The starting design is a 72-residue minibinder with three helices, modelled against a bacterial MPN domain-containing protein. Its first helix lies beside two target loops, and its second rests on a largely nonpolar patch formed by target helices.

The target sequence, which may be a single domain of the protein, is: MPASNSRDPRVEYLLSGTICKTELPRERLKHLGASALKTEELIAILLRTGTQGENVLHLAERLLRECGGLLGLARMPLTELTRVKGIGEVKAIELQTVFELSRRVNLASSEERPIIKSPADAANLLSEMSVLEQEVMRTVLLDTKNRVLAMPTVYRGSLNTTVIRVAELFREAVRQNCAALIVAHNHPSGDPSPSPEDVAVTGEIVKAGKLLDIDVLDHIVIGAGTKFVSLKERGLGF

The starting binder sequence is: MLDKFPSFGEAFAFYAHLLSEDKQRQVRELRLELVAVLGTGGEGSEERAKALIQEAFVLFKAWVEEELRARQ

Structure prediction before any mutation:
Amino acid sequence: MPASNSRDPRVEYLLSGTICKTELPRERLKHLGASALKTEELIAILLRTGTQGENVLHLAERLLRECGGLLGLARMPLTELTRVKGIGEVKAIELQTVFELSRRVNLASSEERPIIKSPADAANLLSEMSVLEQEVMRTVLLDTKNRVLAMPTVYRGSLNTTVIRVAELFREAVRQNCAALIVAHNHPSGDPSPSPEDVAVTGEIVKAGKLLDIDVLDHIVIGAGTKFVSLKERGLGF
Amino acid sequence: MLDKFPSFGEAFAFYAHLLSEDKQRQVRELRLELVAVLGTGGEGSEERAKALIQEAFVLFKAWVEEELRARQ
Repeated sequence: MPASNSRDPRVEYLLSGTICKTELPRERLKHLGASALKTEELIAILLRTGTQGENVLHLAERLLRECGGLLGLARMPLTELTRVKGIGEVKAIELQTVFELSRRVNLASSEERPIIKSPADAANLLSEMSVLEQEVMRTVLLDTKNRVLAMPTVYRGSLNTTVIRVAELFREAVRQNCAALIVAHNHPSGDPSPSPEDVAVTGEIVKAGKLLDIDVLDHIVIGAGTKFVSLKERGLGF
Repeated sequence: MLDKFPSFGEAFAFYAHLLSEDKQRQVRELRLELVAVLGTGGEGSEERAKALIQEAFVLFKAWVEEELRARQ
């Protein structure tokens, strides 16, 4: 074996036979399928290029380490993503787009959409919110049989009546001819106990729902793990 | 007849299929205008919202009643 050329792609290719040890992630995907690739290889394909002094595979590996793995990366806000060396605005937007598409695929893949019969059903559907590092508000849009139509994100940031735009909560509900909805937000602290602002915002949402004839069934606060609070069950804001 | 339902949303779900897609869209556009009025807020916005609700419901009811009569 030539010691000076042990990494020659042509020699390694010939010696490997059907195994593509030296091929770039795109070539491995073409030959072996996406399921055969490591997570960092898939991320590298999405990023397309490396950064100054760092190839794209190494950038992908570092990105995963700094974000706490795939799940941590998926949770990272746009502003935090752009702070990672080698991840500019374009790459950060592309990553956010992929994770949003993945979320929509998961929702769309059910032939029988979930039926919400209890606050726990809603909390379970929104369980990913328990690990978000920022407050996020989502709605669960329901048809007349409490079947889930969609779960749009409507607000990011601390909840209060001066920054919540009620129109944002109901715009998609009207577009989809939604009969009812559930509002949910998370507390990054892990404590799902509602604040006075949570109760005040709930009151405004319920008032707007009555004017729009869209039934606001509940407001769920998501805490750590499986913890949650139903404001409706506590008579807060309703 | 439509006044017997607990909400416009439920009445819409029950009867909207009788209307053409264009008429359904027109009712939906009025409701989206209502959302915009509520989002903007300000002086007189609640009164404007109530007027839009009434307009949307009156229009929807009239169209549904016309369609029901045509099918008798």

Binder Ser7 and Phe8 meet target Asp213, and binder Phe12 lies against target Asn177. Along the binder's second helix, Arg28 and Leu32 touch target Arg175, Arg31 hydrogen-bonds to the backbone of target Leu212, and Leu34, Val35 and Leu38 gather around that same leucine. All structures and effects described here come from computation, and none was measured experimentally. Each trial makes one mutation in the best design so far and is compared with it.

The first trial, Glu10→Arg, reverses the charge of a residue in the binder's first helix that has no stable contact with the target. The mutation is predicted to enhance affinity and is carried forward. Arg10 lies against target Ala179 and forms a salt bridge with target Asp215, so the gain plausibly comes from placing a positive charge near that carboxylate. Binder Gly9 also gains a backbone-to-backbone hydrogen bond with target Asp213, and binder Arg31 a contact with target Val174.

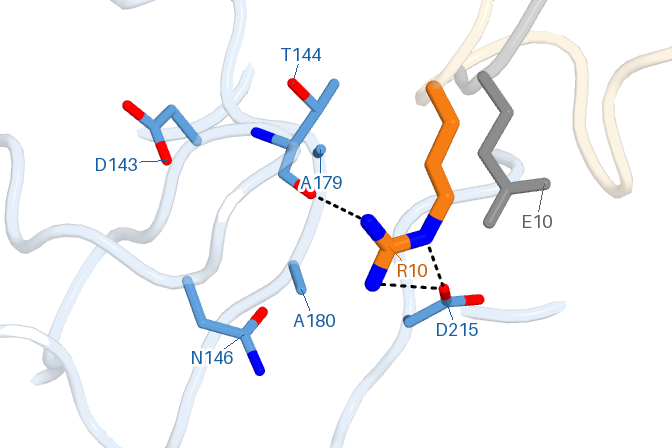
Glu10→Arg, with the old side chain in gray, the new one in orange, and target residues including Ala179 and Asp215 in blue. These views use one predicted model apiece and draw its polar contacts as dashes; the text goes by what most predictions agree on, which may be fewer bonds.

Arg28→Leu shortens and neutralizes the second-helix side chain that rests on target Arg175. Predicted affinity declines from the best design so far, and Arg28 stays. The binder shifts: Leu28 touches target Ser35 and Val174, binder Arg25 reaches target Ala36 and Lys38, and binder Gln26 meets target Arg7. The arginine may help set an orientation that these new contacts do not make up for.

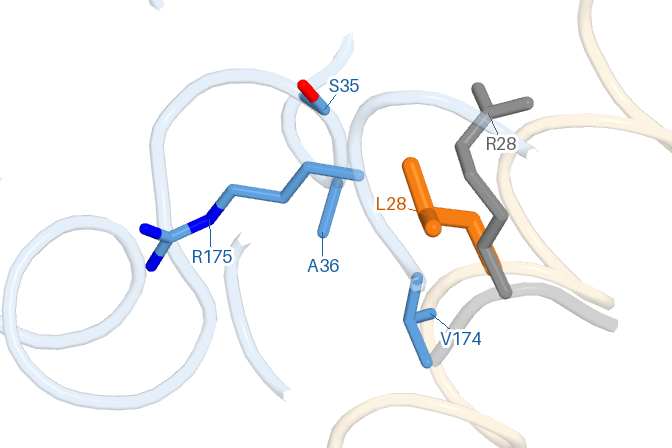
Arg28→Leu near target Ser35, Ala36, Val174 and Arg175, with the old binder laid onto the new pose.

Phe8→Lys replaces a first-helix aromatic ring that lies against target Asp213. Binding is expected to improve, and the lysine is kept. Lys8 touches the same aspartate, while binder Phe12 stops resting against target Asn177. A positive side chain probably suits this acidic neighbour better than a nonpolar ring does, although no salt bridge appears in this model.

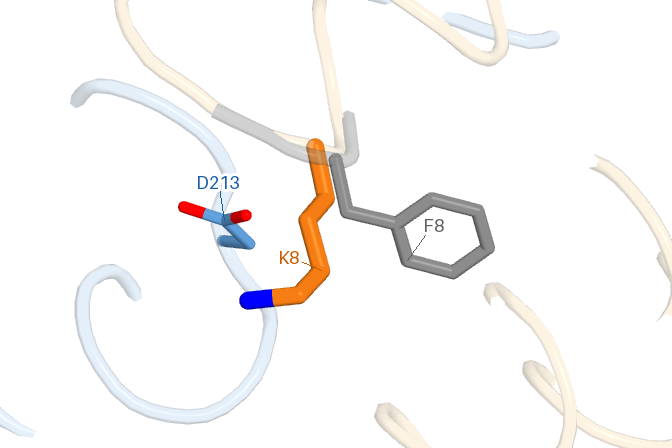
Phe8→Lys beside target Asp213.

Val35→Tyr enlarges a second-helix residue that sits among target Ala167, Phe170, Arg171 and Leu212. The mutation is computed to reduce affinity sharply, so Val35 remains. The variant cannot be placed reliably on the target. A likely explanation is that a space fitting a small branched side chain cannot hold a phenol ring.

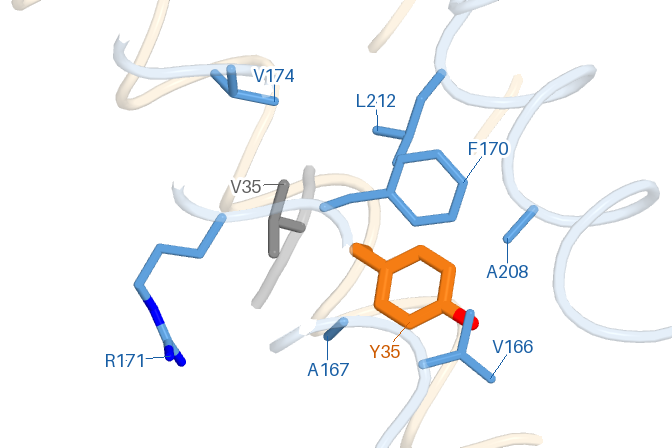
Val35→Tyr among target Ala167, Phe170, Arg171 and Leu212.

Arg31→Ile alters a second-helix residue that, in the best design so far, lies against target Val174 and hydrogen-bonds to target Asn177. Modelled affinity falls far below that design's, and the mutation is dropped. No dependable bound arrangement emerges. Isoleucine offers nonpolar surface but lacks the reach and hydrogen-bonding tip of arginine, which may account for the loss.

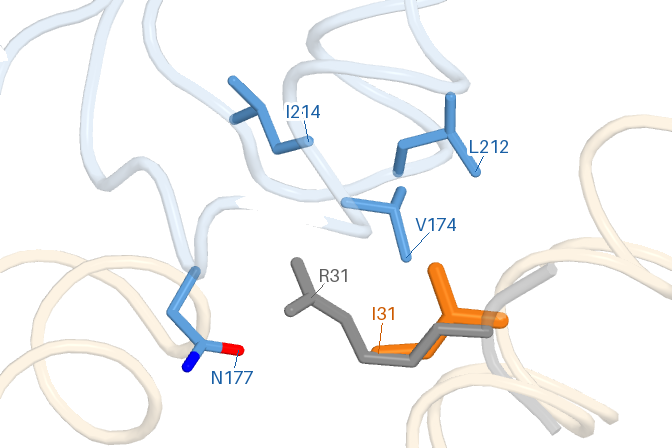
Arg31→Ile with target Val174, Asn177, Leu212 and Ile214.

Arg31→Asp puts a short acid in place of the same arginine, beside target Val174 and Asn177. Binding is predicted to deteriorate greatly, and Arg31 is retained. The binder's placement is again uncertain. Polarity alone seems insufficient, perhaps because aspartate has neither a long aliphatic stem nor a side-chain hydrogen-bond donor.

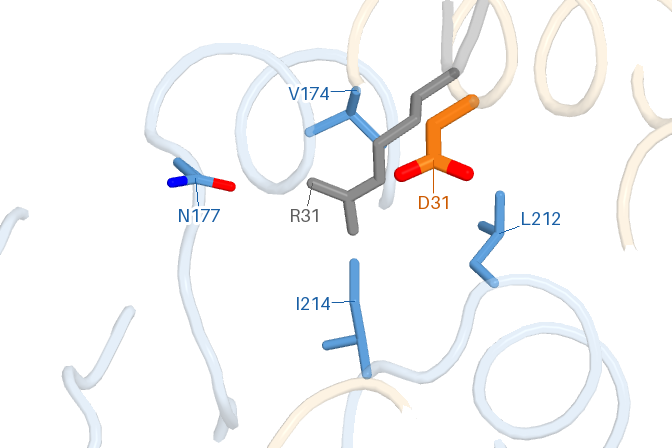
Arg31→Asp with target Val174, Asn177, Leu212 and Ile214.

Ser7→Tyr changes a loop residue just before the binder's first helix, where serine only grazes target Asp213. The prediction is a large loss of affinity, so Ser7 stays. The modelled complex is too uncertain for contacts to be assigned. Serine's faint contact does not explain so large an effect, though the loop may have little room for a ring.

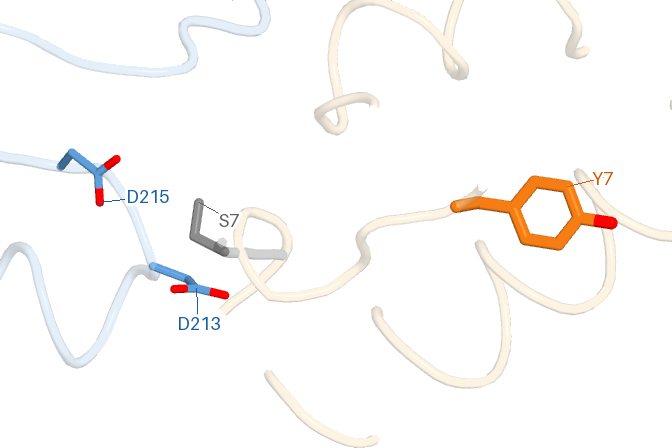
Ser7→Tyr near target Asp213 and Asp215, with the variant laid onto the earlier design's pose.

Lys8→Val substitutes a short, branched side chain for the lysine lying against target Asp213. Computed affinity drops relative to the best design so far, which keeps Lys8. Val8 makes only marginal contact with the aspartate. Since both valine and phenylalanine fare worse than lysine, charge is the likelier advantage here than size.

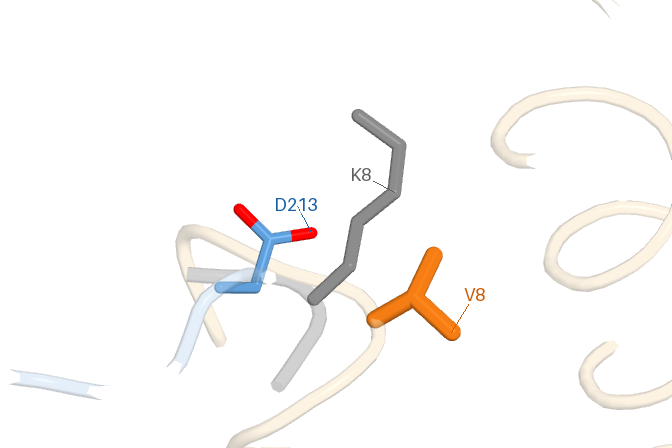
Lys8→Val beside target Asp213, with the old binder laid onto the new pose.

Lys50→Met removes the charge from a third-helix residue that rests on target Leu211. Binding is expected to weaken, and the mutation is set aside. Met50 scarcely reaches the leucine. Lysine's aliphatic stem apparently covers it better, so a more hydrophobic residue need not make the better hydrophobic contact.

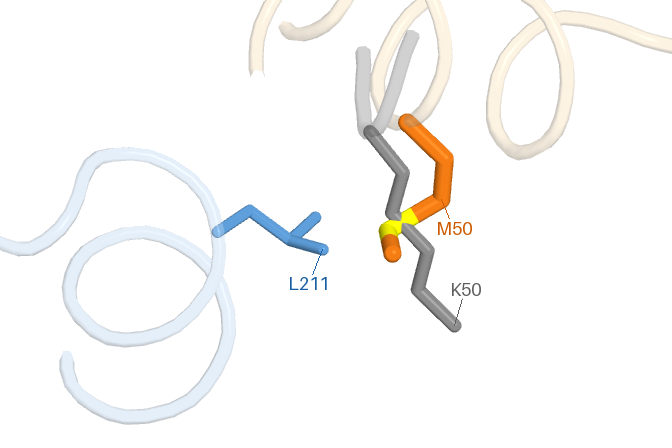
Lys50→Met beside target Leu211.

Ser7→His brings an imidazole to the binder loop position that lightly brushes target Asp213. The mutation is predicted to reduce affinity severely, and serine remains. No trustworthy placement is found. Histidine and tyrosine are both much larger than serine, suggesting either crowding or the loss of a local role, such as capping the first helix.

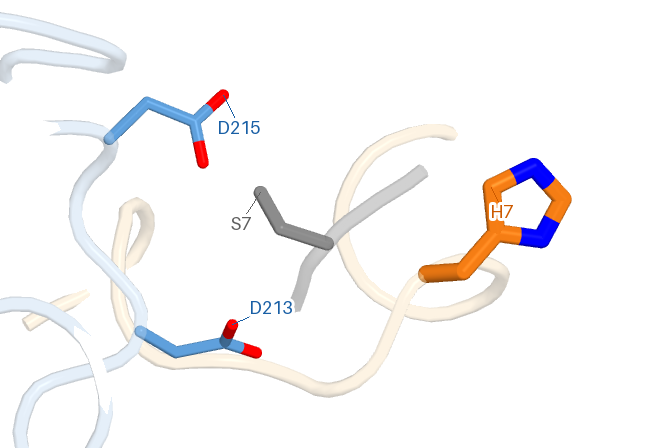
Ser7→His near target Asp213 and Asp215, with the variant laid onto the earlier design's pose.

Arg31→Met exchanges the arginine contacting target Val174 and Asn177 for a flexible, uncharged chain. Predicted affinity declines steeply from the best design so far, which is unchanged. The model settles on no reliable complex. Length and flexibility appear not to substitute for the charged, hydrogen-bonding guanidinium group.

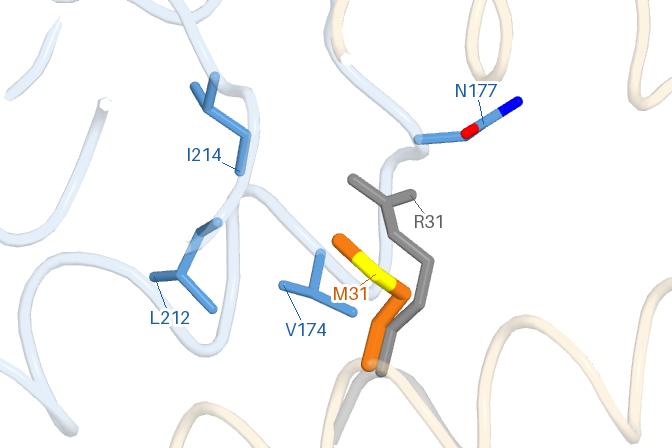
Arg31→Met with target Val174, Asn177, Leu212 and Ile214.

Leu34→Ala trims a second-helix side chain that lies against target Leu212. Binding is predicted to improve greatly, and the mutation is carried forward. Ala34 hardly contacts that leucine, but binder Leu38 now also reaches target Ala167 and Ala208, and binder Lys8 forms a salt bridge with target Asp213. Removing bulk probably lets the binder seat more closely, trading a local contact for a better fit elsewhere.

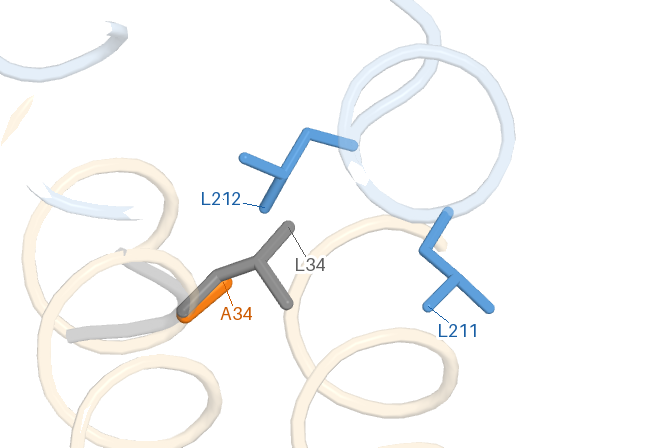
Leu34→Ala beside target Leu211 and Leu212.

Ile53→Phe places an aromatic ring where the binder's third helix meets target Leu212. The computed effect is a large reduction in affinity, so Ile53 stays. Phe53 touches target Leu212 and Asp213, while binder Phe14 loses its contact with target Thr144. The larger side chain may act as a wedge that disturbs another part of the interface.

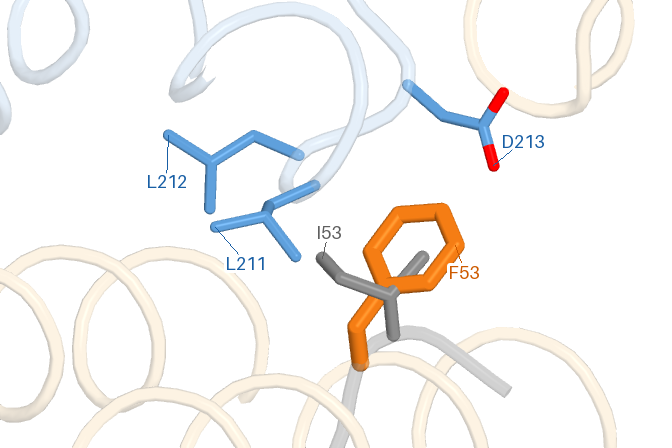
Ile53→Phe with target Leu211, Leu212 and Asp213.

Arg31→Leu introduces a helix-favoring nonpolar residue where arginine engages target Val174 and Asn177. Modelled affinity is far lower than in the best design so far, and Arg31 again remains. Leu31 still touches the valine but makes no hydrogen bond to the asparagine. Binder Phe12 trades its backbone hydrogen bond to target Asn177 for simple contact, and target Asp213 loses both its salt bridge with binder Lys8 and its backbone bond with binder Gly9. Together with the isoleucine, aspartate and methionine variants, this suggests that Arg31 holds a wider polar network in register.

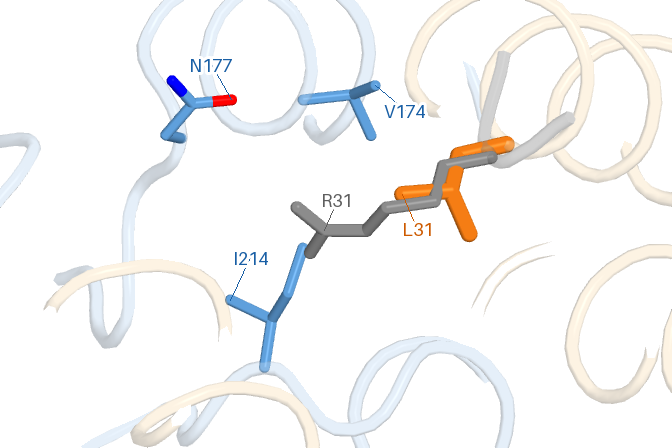
Arg31→Leu with target Val174, Asn177 and Ile214.

Glu46→Asp shortens a third-helix acid that forms a salt bridge with target Lys207 and touches target Leu211. Binding is expected to persist essentially unchanged, and Glu46 is kept. Asp46 preserves both interactions, presumably because the flexible lysine accommodates either length.

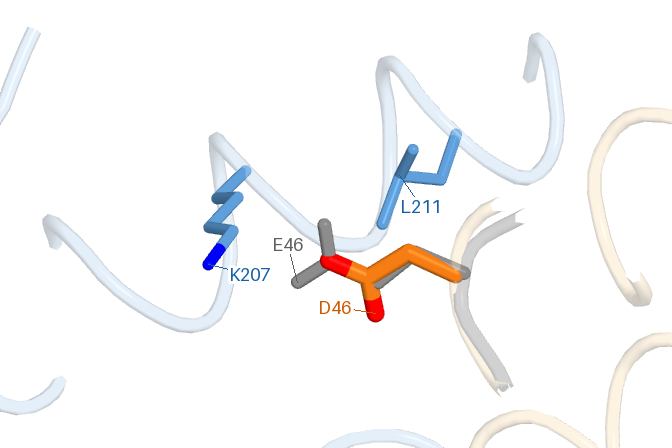
Glu46→Asp beside target Lys207 and Leu211.

Ala13→Lys lengthens a first-helix residue that sits against target Ala179. The mutation is predicted to be about neutral for affinity and is not adopted. Lys13 keeps that contact and extends to target Asp143, Thr144, Leu149 and Asn177, without forming a salt bridge. The cost of confining and partly desolvating a lysine may offset the added contact.

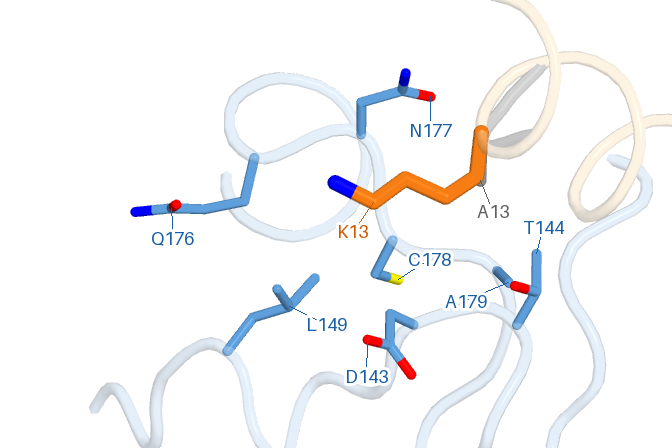
Ala13→Lys among target Asp143, Thr144, Leu149, Asn177 and Ala179.

Glu66→Arg reverses a charge on the third helix, at a position with no persistent target contact. Computed affinity shows no real departure from the best design so far, which retains Glu66. Arg66 likewise finds no steady partner, which probably explains why the same substitution matters at position 10 but not here.

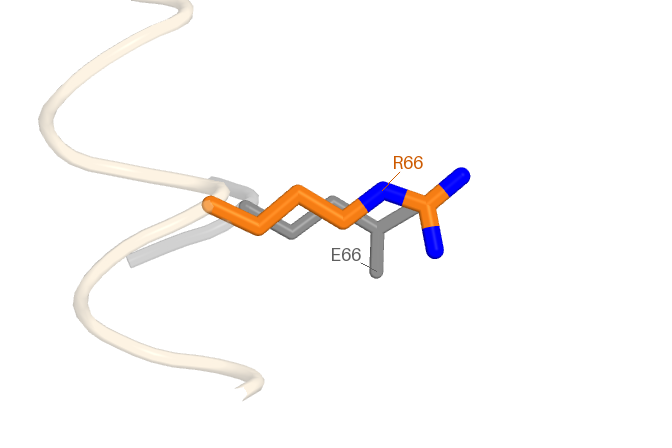
Glu66→Arg, with no target residue close enough to be drawn.

The best design overall carries Phe8→Lys + Glu10→Arg + Leu34→Ala. It is predicted to bind far better than the starting design, and its interface is modelled with confidence.

Its sequence is: MLDKFPSKGRAFAFYAHLLSEDKQRQVRELRLEAVAVLGTGGEGSEERAKALIQEAFVLFKAWVEEELRARQ

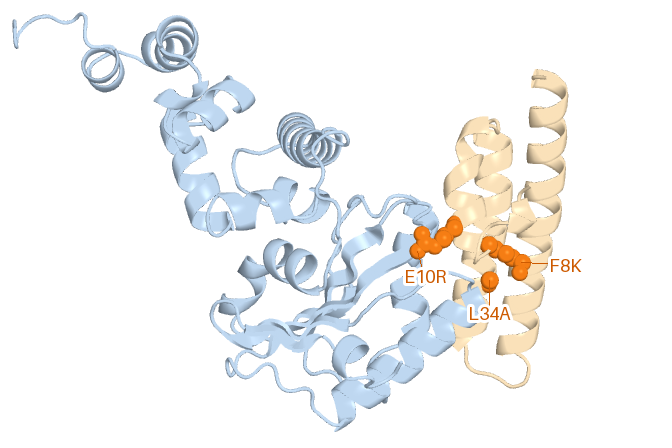
The whole final complex, with the target in pale blue, the binder in pale orange, and the side chains that differ from the start as orange spheres.

Against this target, the predictions favor a closely fitted aliphatic centre. Binder Leu32, Val35, Leu38 and Ile53 cover the helical patch around target Ala167, Val174, Leu211 and Leu212. Position 34 does better with alanine than leucine, and the aromatic rings tried at 35 and 53 are strongly disfavored.

Beside that centre, the predictions favor specific polar partners. Binder Arg31, contacting target Val174 and Asn177, tolerates none of the replacements tried. Positive side chains at binder positions 8 and 10 complement target Asp213 and Asp215, alongside backbone hydrogen bonds from binder Gly9 and Phe12. The models also prefer serine to a ring at binder position 7, and Arg28 and Lys50 to their nonpolar substitutes, while either acid serves at 46 opposite target Lys207. Extra contact at position 13 and a charge reversal away from the interface bring no predicted benefit.